# Swapping side chains on a nanobody against cytidine deaminase

The most distinctive residue of this site was the target's N-terminal methionine, a flexible, greasy side chain at the very tip of the chain. The target was cytidine deaminase, the enzyme that converts cytidine to uridine, and the binder was a nanobody (VHH).

Target sequence: MAVPLDELLKAARAASQSAYCPYSKFPVGAAVLAGSRIFTGANIENASFGLTLCAERTAIFAAIIAGERTIDALALACVNAPTDAESNLRMPCGACRQVLAEFAGPETPVAVDGAGTTTLGVLLPLAFRLHGQSGR

Starting nanobody: ELQLVESGGGLVQAGGSLTVSCAASGFTIRTYLMGWSRQAPGKERELVAYIFGESSIDYEDTVKGRFTISRDNAKNTLYLQMNSLKPEDTAMYYCARVRLTGNRFAYWGQGTQVTVSG

Predicted complex (target, then binder):
Amino acid sequence: MAVPLDELLKAARAASQSAYCPYSKFPVGAAVLAGSRIFTGANIENASFGLTLCAERTAIFAAIIAGERTIDALALACVNAPTDAESNLRMPCGACRQVLAEFAGPETPVAVDGAGTTTLGVLLPLAFRLHGQSGR
Amino acid sequence: ELQLVESGGGLVQAGGSLTVSCAASGFTIRTYLMGWSRQAPGKERELVAYIFGESSIDYEDTVKGRFTISRDNAKNTLYLQMNSLKPEDTAMYYCARVRLTGNRFAYWGQGTQVTVSG
């Protein structure tokens, strides 16, 4: 039975409207499926760029705070990305891939608006782990 | 309190039709991945259909074209319309909040029995 990735993509696009991105002017929305619900996020930038929170992390953290411990799918939408931009410009950054890997296994689908669907294992092969944790 | 109450089961002849329904209370079904599962005697519970959001609906392969899931958000009620029923559709049918990864069910009711004879 298929994961509802189209609903996640729609939610990710809508969530980008909540972005705080005065420095890049590049709103990004994200949605995760956790348990039986969608949780959304958007990028929240900081003048100290290392403190910027990506959309993926805000969505993941919302799910975790609500009591979920496993992320079943992620969708990402960069709504202002140029139509001819390379797909790698729309992909999650390396830090966000590692944050997802804390709560998700390698088969977890990652849908990227305008760039198709992949899995966490393709995006982050041999993910770093401190224990024999299963990314369920 | 969270409750899912299934109804509408019964005995039906092969080739017949039946609709089961599920009244939910304590939460709003519109914001959840909702589905129907079934458990035949001696078998594991299996997800039959789900509905999520405005247009995400999917079915287990053996029921595609015969079963239709729907919901009425105003009544907070989920439905499964079952047509062209076969004896192998005989099972206890459960309404559930569904987690697709690992085929897990986050919460379910007591079920309604559907028995298909012939």

Nothing here was measured: the structures were computed, and every binding outcome was inferred from them. A script chose the swaps, and each mutant was built on and compared with the best design so far, the incumbent. Numbering runs sequentially along each chain, not by an antibody scheme.

## Mutant 1: Y59D

Modelled with the target, the Y59D mutant was seemingly a weaker binder than the starting design. The swap replaced a large aromatic side chain in CDR2 with a short acidic one. Neither version could be placed on the target with confidence, so there were no contacts to explain the difference. The starting design remained the incumbent.

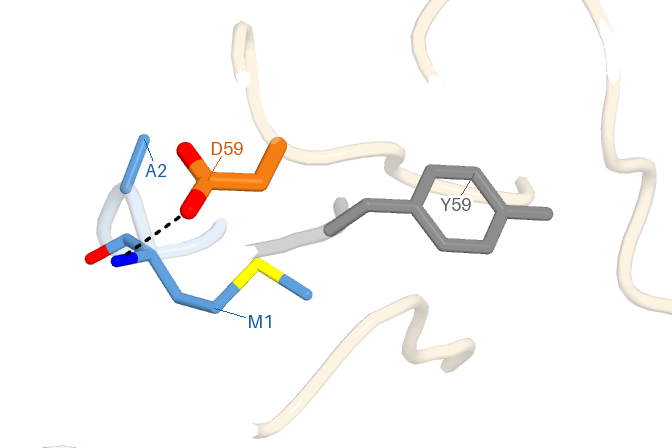
Binder swap Y59D with target M1 and A2, showing the old side chain in gray, the new one in orange and the target's residues in blue. Here and below, any dashes link polar atoms that lie close in one sampled model; the text counts only contacts that most of the models share.

## Mutant 2: L33F

With L33F, the predicted affinity fell. This CDR1 swap kept the position hydrophobic but exchanged a branched side chain for a larger, flat ring. Again neither design had a dependable binding geometry, so I could not tie the loss to any contact. Leucine stayed.

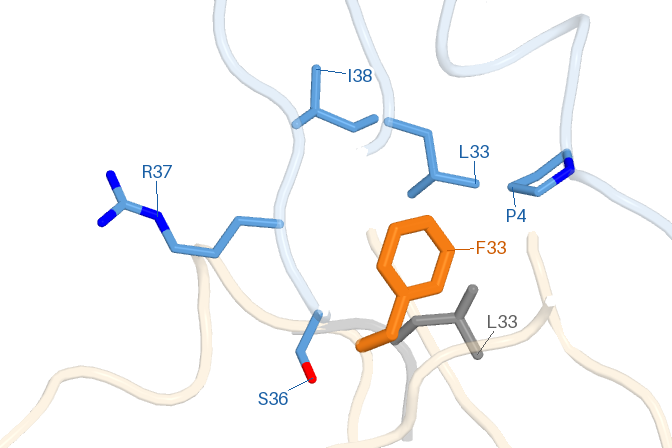
Binder swap L33F with the target's P4, S36, R37, I38 and its own L33.

## Mutant 3: T101K

For T101K, the computed binding was stronger than the incumbent's. With threonine at this CDR3 position, the nanobody had not settled anywhere convincingly. With lysine it did, and K101 lay against target D72 while forming a salt bridge with target E107.

The likely explanation was reach plus charge. Threonine is short and neutral, whereas lysine carries a positive charge on a long, flexible arm, which suits an acidic patch. This mutant became the incumbent.

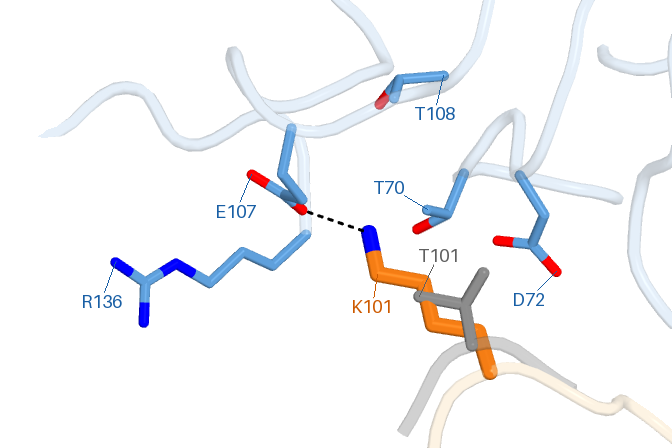
Binder swap T101K with target residues including T70, D72 and E107.

## Mutant 4: T31R, L100V and K101T

Next came T31R, L100V and K101T together, and the predicted call was greatly reduced binding. In the incumbent, T31 of CDR1 had only grazed target S36 and R37, and L100 of CDR3 had brushed target M1 through P4. K101 had held the salt bridge to target E107.

The mutant had no reliable placement. Undoing the lysine was the obvious suspect, given mutant 3, but the other swaps could have contributed. All three were discarded.

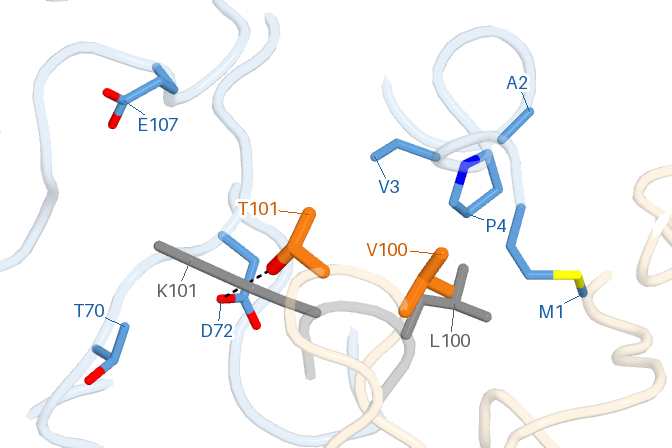
Binder swaps K101T and L100V with target M1 through P4, T70, D72 and E107.

## Mutant 5: Y50F, E54D and R99K

The mutant carrying Y50F, E54D and R99K looked like a far weaker binder in the model. Beforehand, Y50 in CDR2 had rested on target M1 and hydrogen-bonded to the backbone of target A2. E54, also in CDR2, had used its backbone to bond with target E7. R99 in CDR3 had lain against target G35 and T70 and made a salt bridge with target D72.

Afterwards the binding mode was uncertain. These swaps look conservative, but phenylalanine lacks tyrosine's hydroxyl, aspartate is shorter than glutamate, and lysine lacks arginine's broad guanidinium group. Any of those differences might have mattered, and none of the swaps was kept.

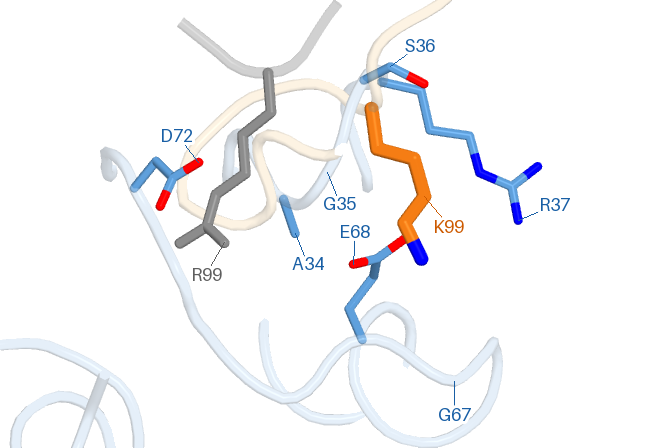
Binder swap R99K, laid onto the earlier design's pose, with target residues including G35, E68 and D72.

## Mutant 6: L33V

With L33V, the expected affinity dropped sharply. Binder L33 had nestled against target P4 and S36, with a main-chain hydrogen bond to the backbone of S36. The valine version could not be docked convincingly.

Valine can make the same backbone bond, but it is shorter and branches closer to the main chain, so it may have spoiled the local fit. Since the larger phenylalanine had also lost, shape seemed to matter here beyond simple hydrophobicity. The incumbent stood.

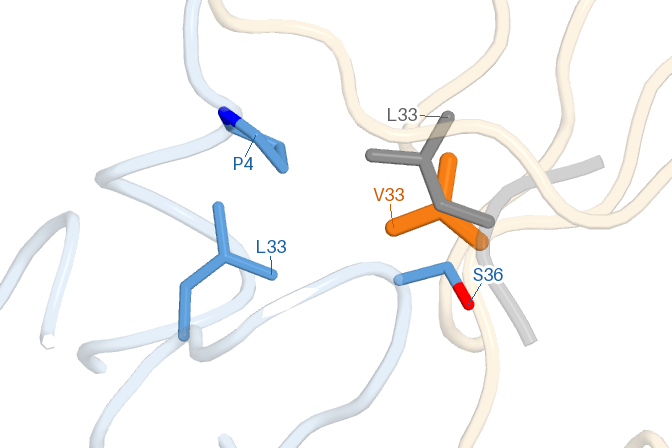
Binder swap L33V with the target's P4, L33 and S36.

## Mutant 7: L33F, V98I and G102T

For the combination of L33F, V98I and G102T, predicted binding was much weaker than the incumbent's. Binder L33 had been seated against target P4 and S36. In CDR3, V98 had made only glancing contact with target G35 and S36, and G102 had no consistent partner.

Each swap added bulk, and replacing glycine also restricts a loop's backbone. With no trustworthy complex for the mutant, I could not divide the blame, although L33F had already lost alone on the starting design. Nothing was carried forward.

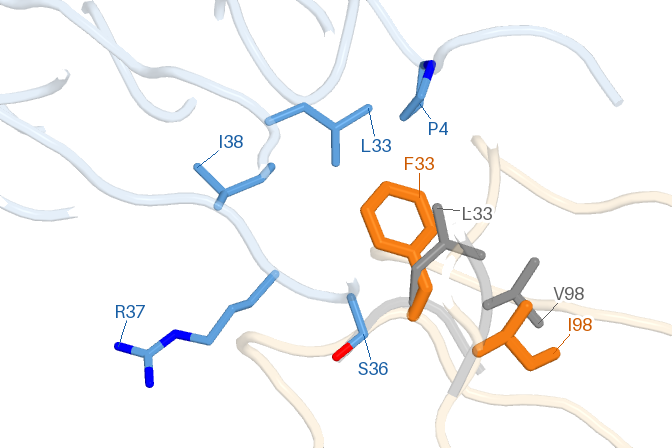
Binder swaps L33F and V98I with the target's P4, L33, S36, R37 and I38.

## Mutant 8: Y50T

On Y50T, the prediction was a large loss of binding. The tyrosine had covered target M1 and hydrogen-bonded to the main chain of target A2, and without it the nanobody had no well-defined position.

Threonine has a hydroxyl too, but on a much shorter side chain with no ring. Methionine packs well against aromatic faces, so the target's N-terminus probably favored tyrosine's combination of surface and reach. Y50 was retained.

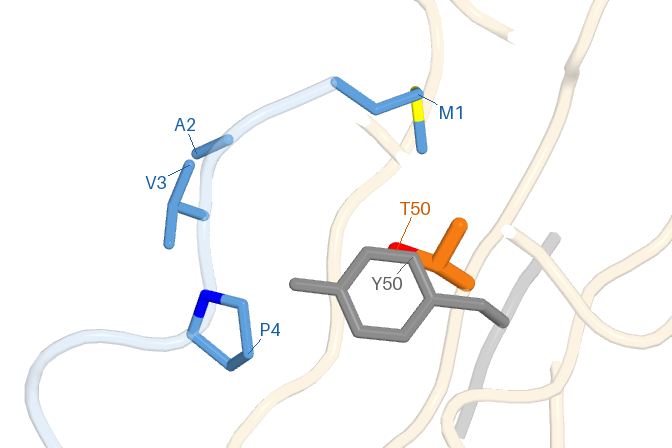
Binder swap Y50T with target M1, A2, V3 and P4.

## Mutant 9: V98I

Modelled on its own, V98I seemed to give a weaker binder, though the loss was smaller than in mutant 7. V98 had merely skimmed target G35 and S36, yet one extra carbon left the placement in doubt.

Such light contacts did not explain the result. Space may have been tight, or valine may have helped shape CDR3. The swap was dropped.

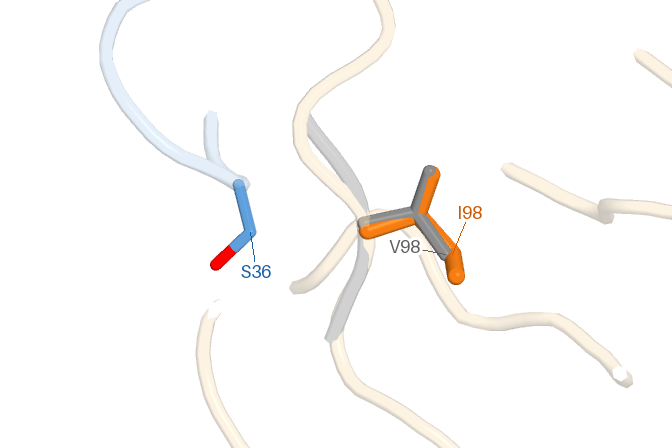
Binder swap V98I with target S36.

## Mutant 10: Y32T

With Y32T, the computed affinity fell steeply. Y32 in CDR1 had lain across target S36 and R37 and hydrogen-bonded to R37. The threonine mutant gave no credible arrangement on the target.

A tyrosine ring offers a broad surface for a long arginine side chain to rest on. As at position 50, a small hydroxyl-bearing residue apparently could not stand in for it. The incumbent was unchanged.

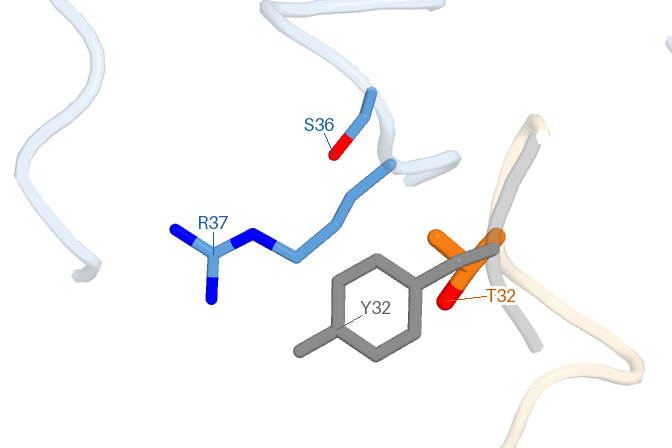
Binder swap Y32T with target S36 and R37.

## Mutant 11: R97S

Binding of the R97S mutant was predicted to be far weaker than the incumbent's. R97, at the base of CDR3, had only a faint contact with target S36, but the serine version lost its defined binding mode.

The contacts did not account for so large a drop. An arginine here might have supported the loop that presented binder R99 and K101, though that was only a guess. R97 stayed.

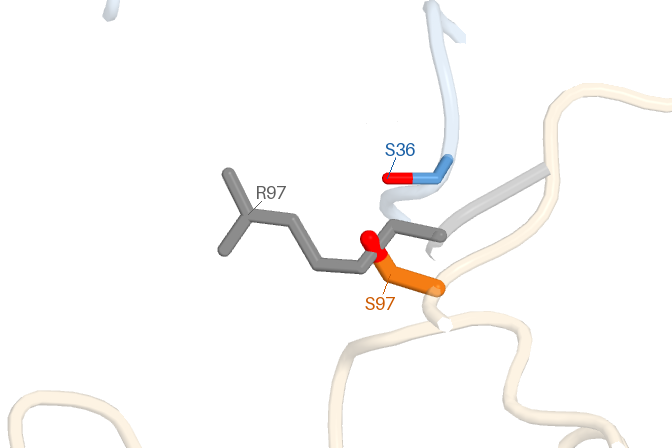
Binder swap R97S with target S36.

## Mutant 12: T31E, F52L and S55T

T31E, F52L and S55T went in together, and the predicted call was enhanced binding. In CDR1, E31 grazed target S36 and R37 just as threonine had. In CDR2, F52 had pressed against target P4, E7 and I38, while L52 kept P4 and I38 and let go of E7. T55 preserved serine's backbone and side-chain hydrogen bonds to target E7.

No new contact explained the gain. Leucine may have fitted the nonpolar patch more comfortably, threonine may have stiffened the loop, or glutamate may have benefited from the charge of nearby target R37. None was tested alone, and all three joined K101 in the new incumbent.

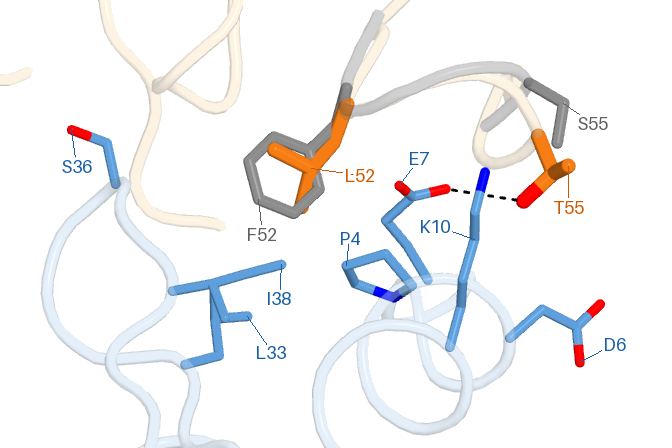
Binder swaps F52L and S55T with target residues including P4, E7, K10 and I38.

## Mutant 13: D58M

In its modelled complex, D58M appeared to be a much weaker binder. D58 in CDR2 had sat against target M1 and hydrogen-bonded to the backbone of target A2. Methionine made no lasting contact with the target, which suggested that the short polar side chain was worth more here than extra hydrophobic surface.

The rest of the interface shifted too. Binder R99 left target T70 and D72 for a salt bridge with target E68, binder E31 gained one with target R37, and binder L52 picked up target E7. Those gains evidently did not compensate, and D58 was kept.

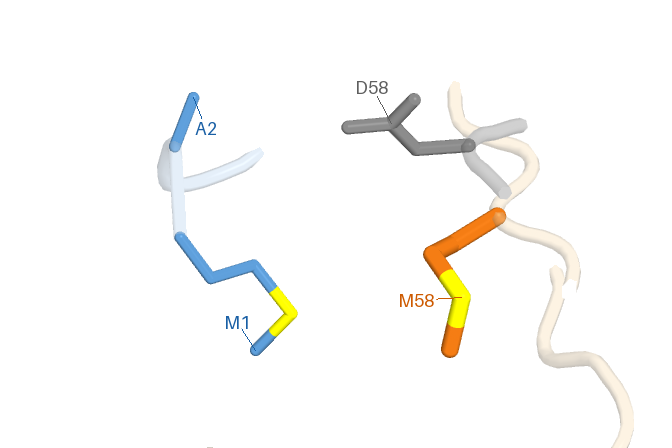
Binder swap D58M with target M1 and A2.

## Mutant 14: Y32P, L33F and L52K

With Y32P, L33F and L52K, the predicted affinity plunged. In the incumbent, Y32 had leaned on target S36 and R37, L33 had contacted target S36 and paired with its backbone, and L52 had covered target P4 and I38.

The mutant could not be positioned reliably. Proline removed an aromatic ring and constrained CDR1, phenylalanine repeated an earlier losing swap, and lysine brought a charge to a nonpolar patch. Each was a plausible cause, and the set was rejected.

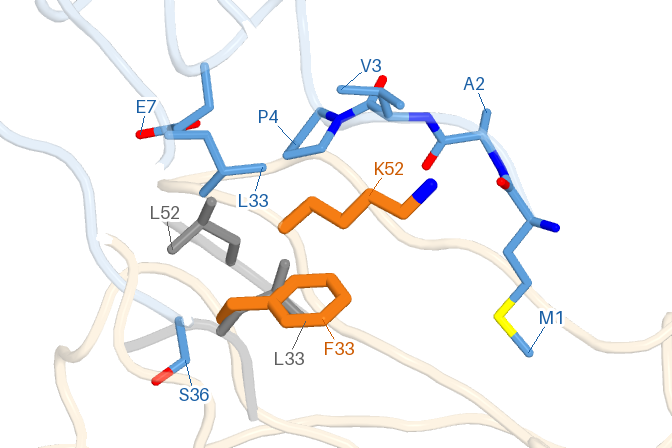
Binder swaps L52K and L33F, laid onto the earlier design's pose, with target residues including P4, E7, L33 and S36.

## Mutant 15: S56G

For S56G, computed binding was far stronger than the incumbent's. S56 in CDR2 had rested against target P4, whereas glycine only brushed target P4 and E7. Meanwhile, binder Y50 gained packing against that same proline.

My reading was that removing the side chain, or freeing the backbone, let the loop settle so that the tyrosine could meet the proline ring, a pairing that is often favorable. A small residue's contact may thus have been blocking a better one. This mutant became the incumbent.

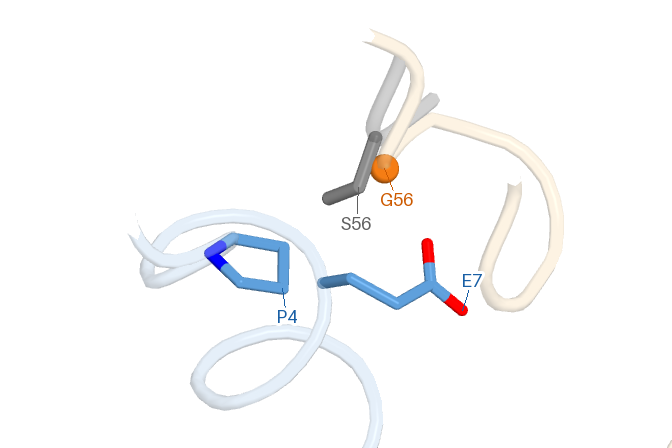
Binder swap S56G with target P4 and E7.

## The resulting design: T31E, F52L, S55T, S56G and T101K

Mutant 15 was the overall best. It was predicted to bind far better than the starting nanobody, although confidence in its modelled interface was only moderate.

Final nanobody: ELQLVESGGGLVQAGGSLTVSCAASGFTIREYLMGWSRQAPGKERELVAYILGETGIDYEDTVKGRFTISRDNAKNTLYLQMNSLKPEDTAMYYCARVRLKGNRFAYWGQGTQVTVSG

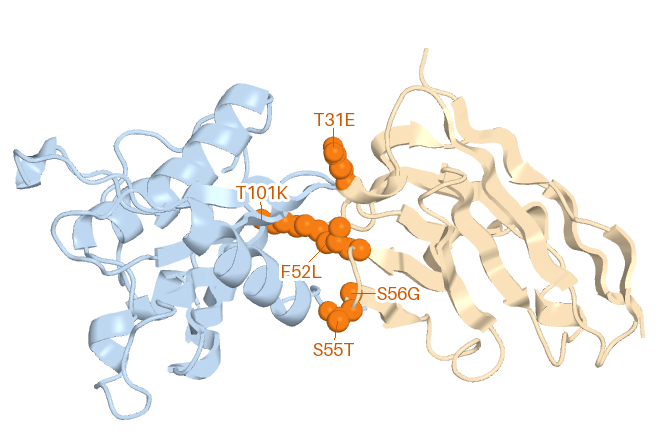
The whole final complex, with the target in pale blue, the binder in pale orange and the side chains that differ from the start as orange spheres.

## What the predictions favored against this target

At the target's N-terminus, the predictions favored packing combined with hydrogen bonds to the backbone. Binder Y50, D58 and framework L47 gathered around target M1, with Y50 and D58 bonding to target A2. Tyrosine at 50 and aspartate at 58 were preferred, along with glycine at 56, which appeared to let Y50 reach target P4.

In the middle of the site, they favored tyrosine at binder position 32 against target S36 and R37, and leucine at 33, paired backbone to backbone with S36. A nonpolar residue at 52 suited target I38, though leucine's advantage over phenylalanine was never isolated.

The charged patches were matched by complementary partners. Binder E54 formed a salt bridge with target K10, and its backbone joined the hydroxyl-bearing T55 in holding target E7. In CDR3, long basic side chains at 99 and 101 met target D72 and E107, with the clearest evidence for lysine at 101.

The predictions disfavored shrinking either tyrosine to threonine, resizing binder L33, and putting methionine at 58. They also argued for leaving R97 and V98 alone, since both hardly met the target and yet a swap at either cost predicted binding.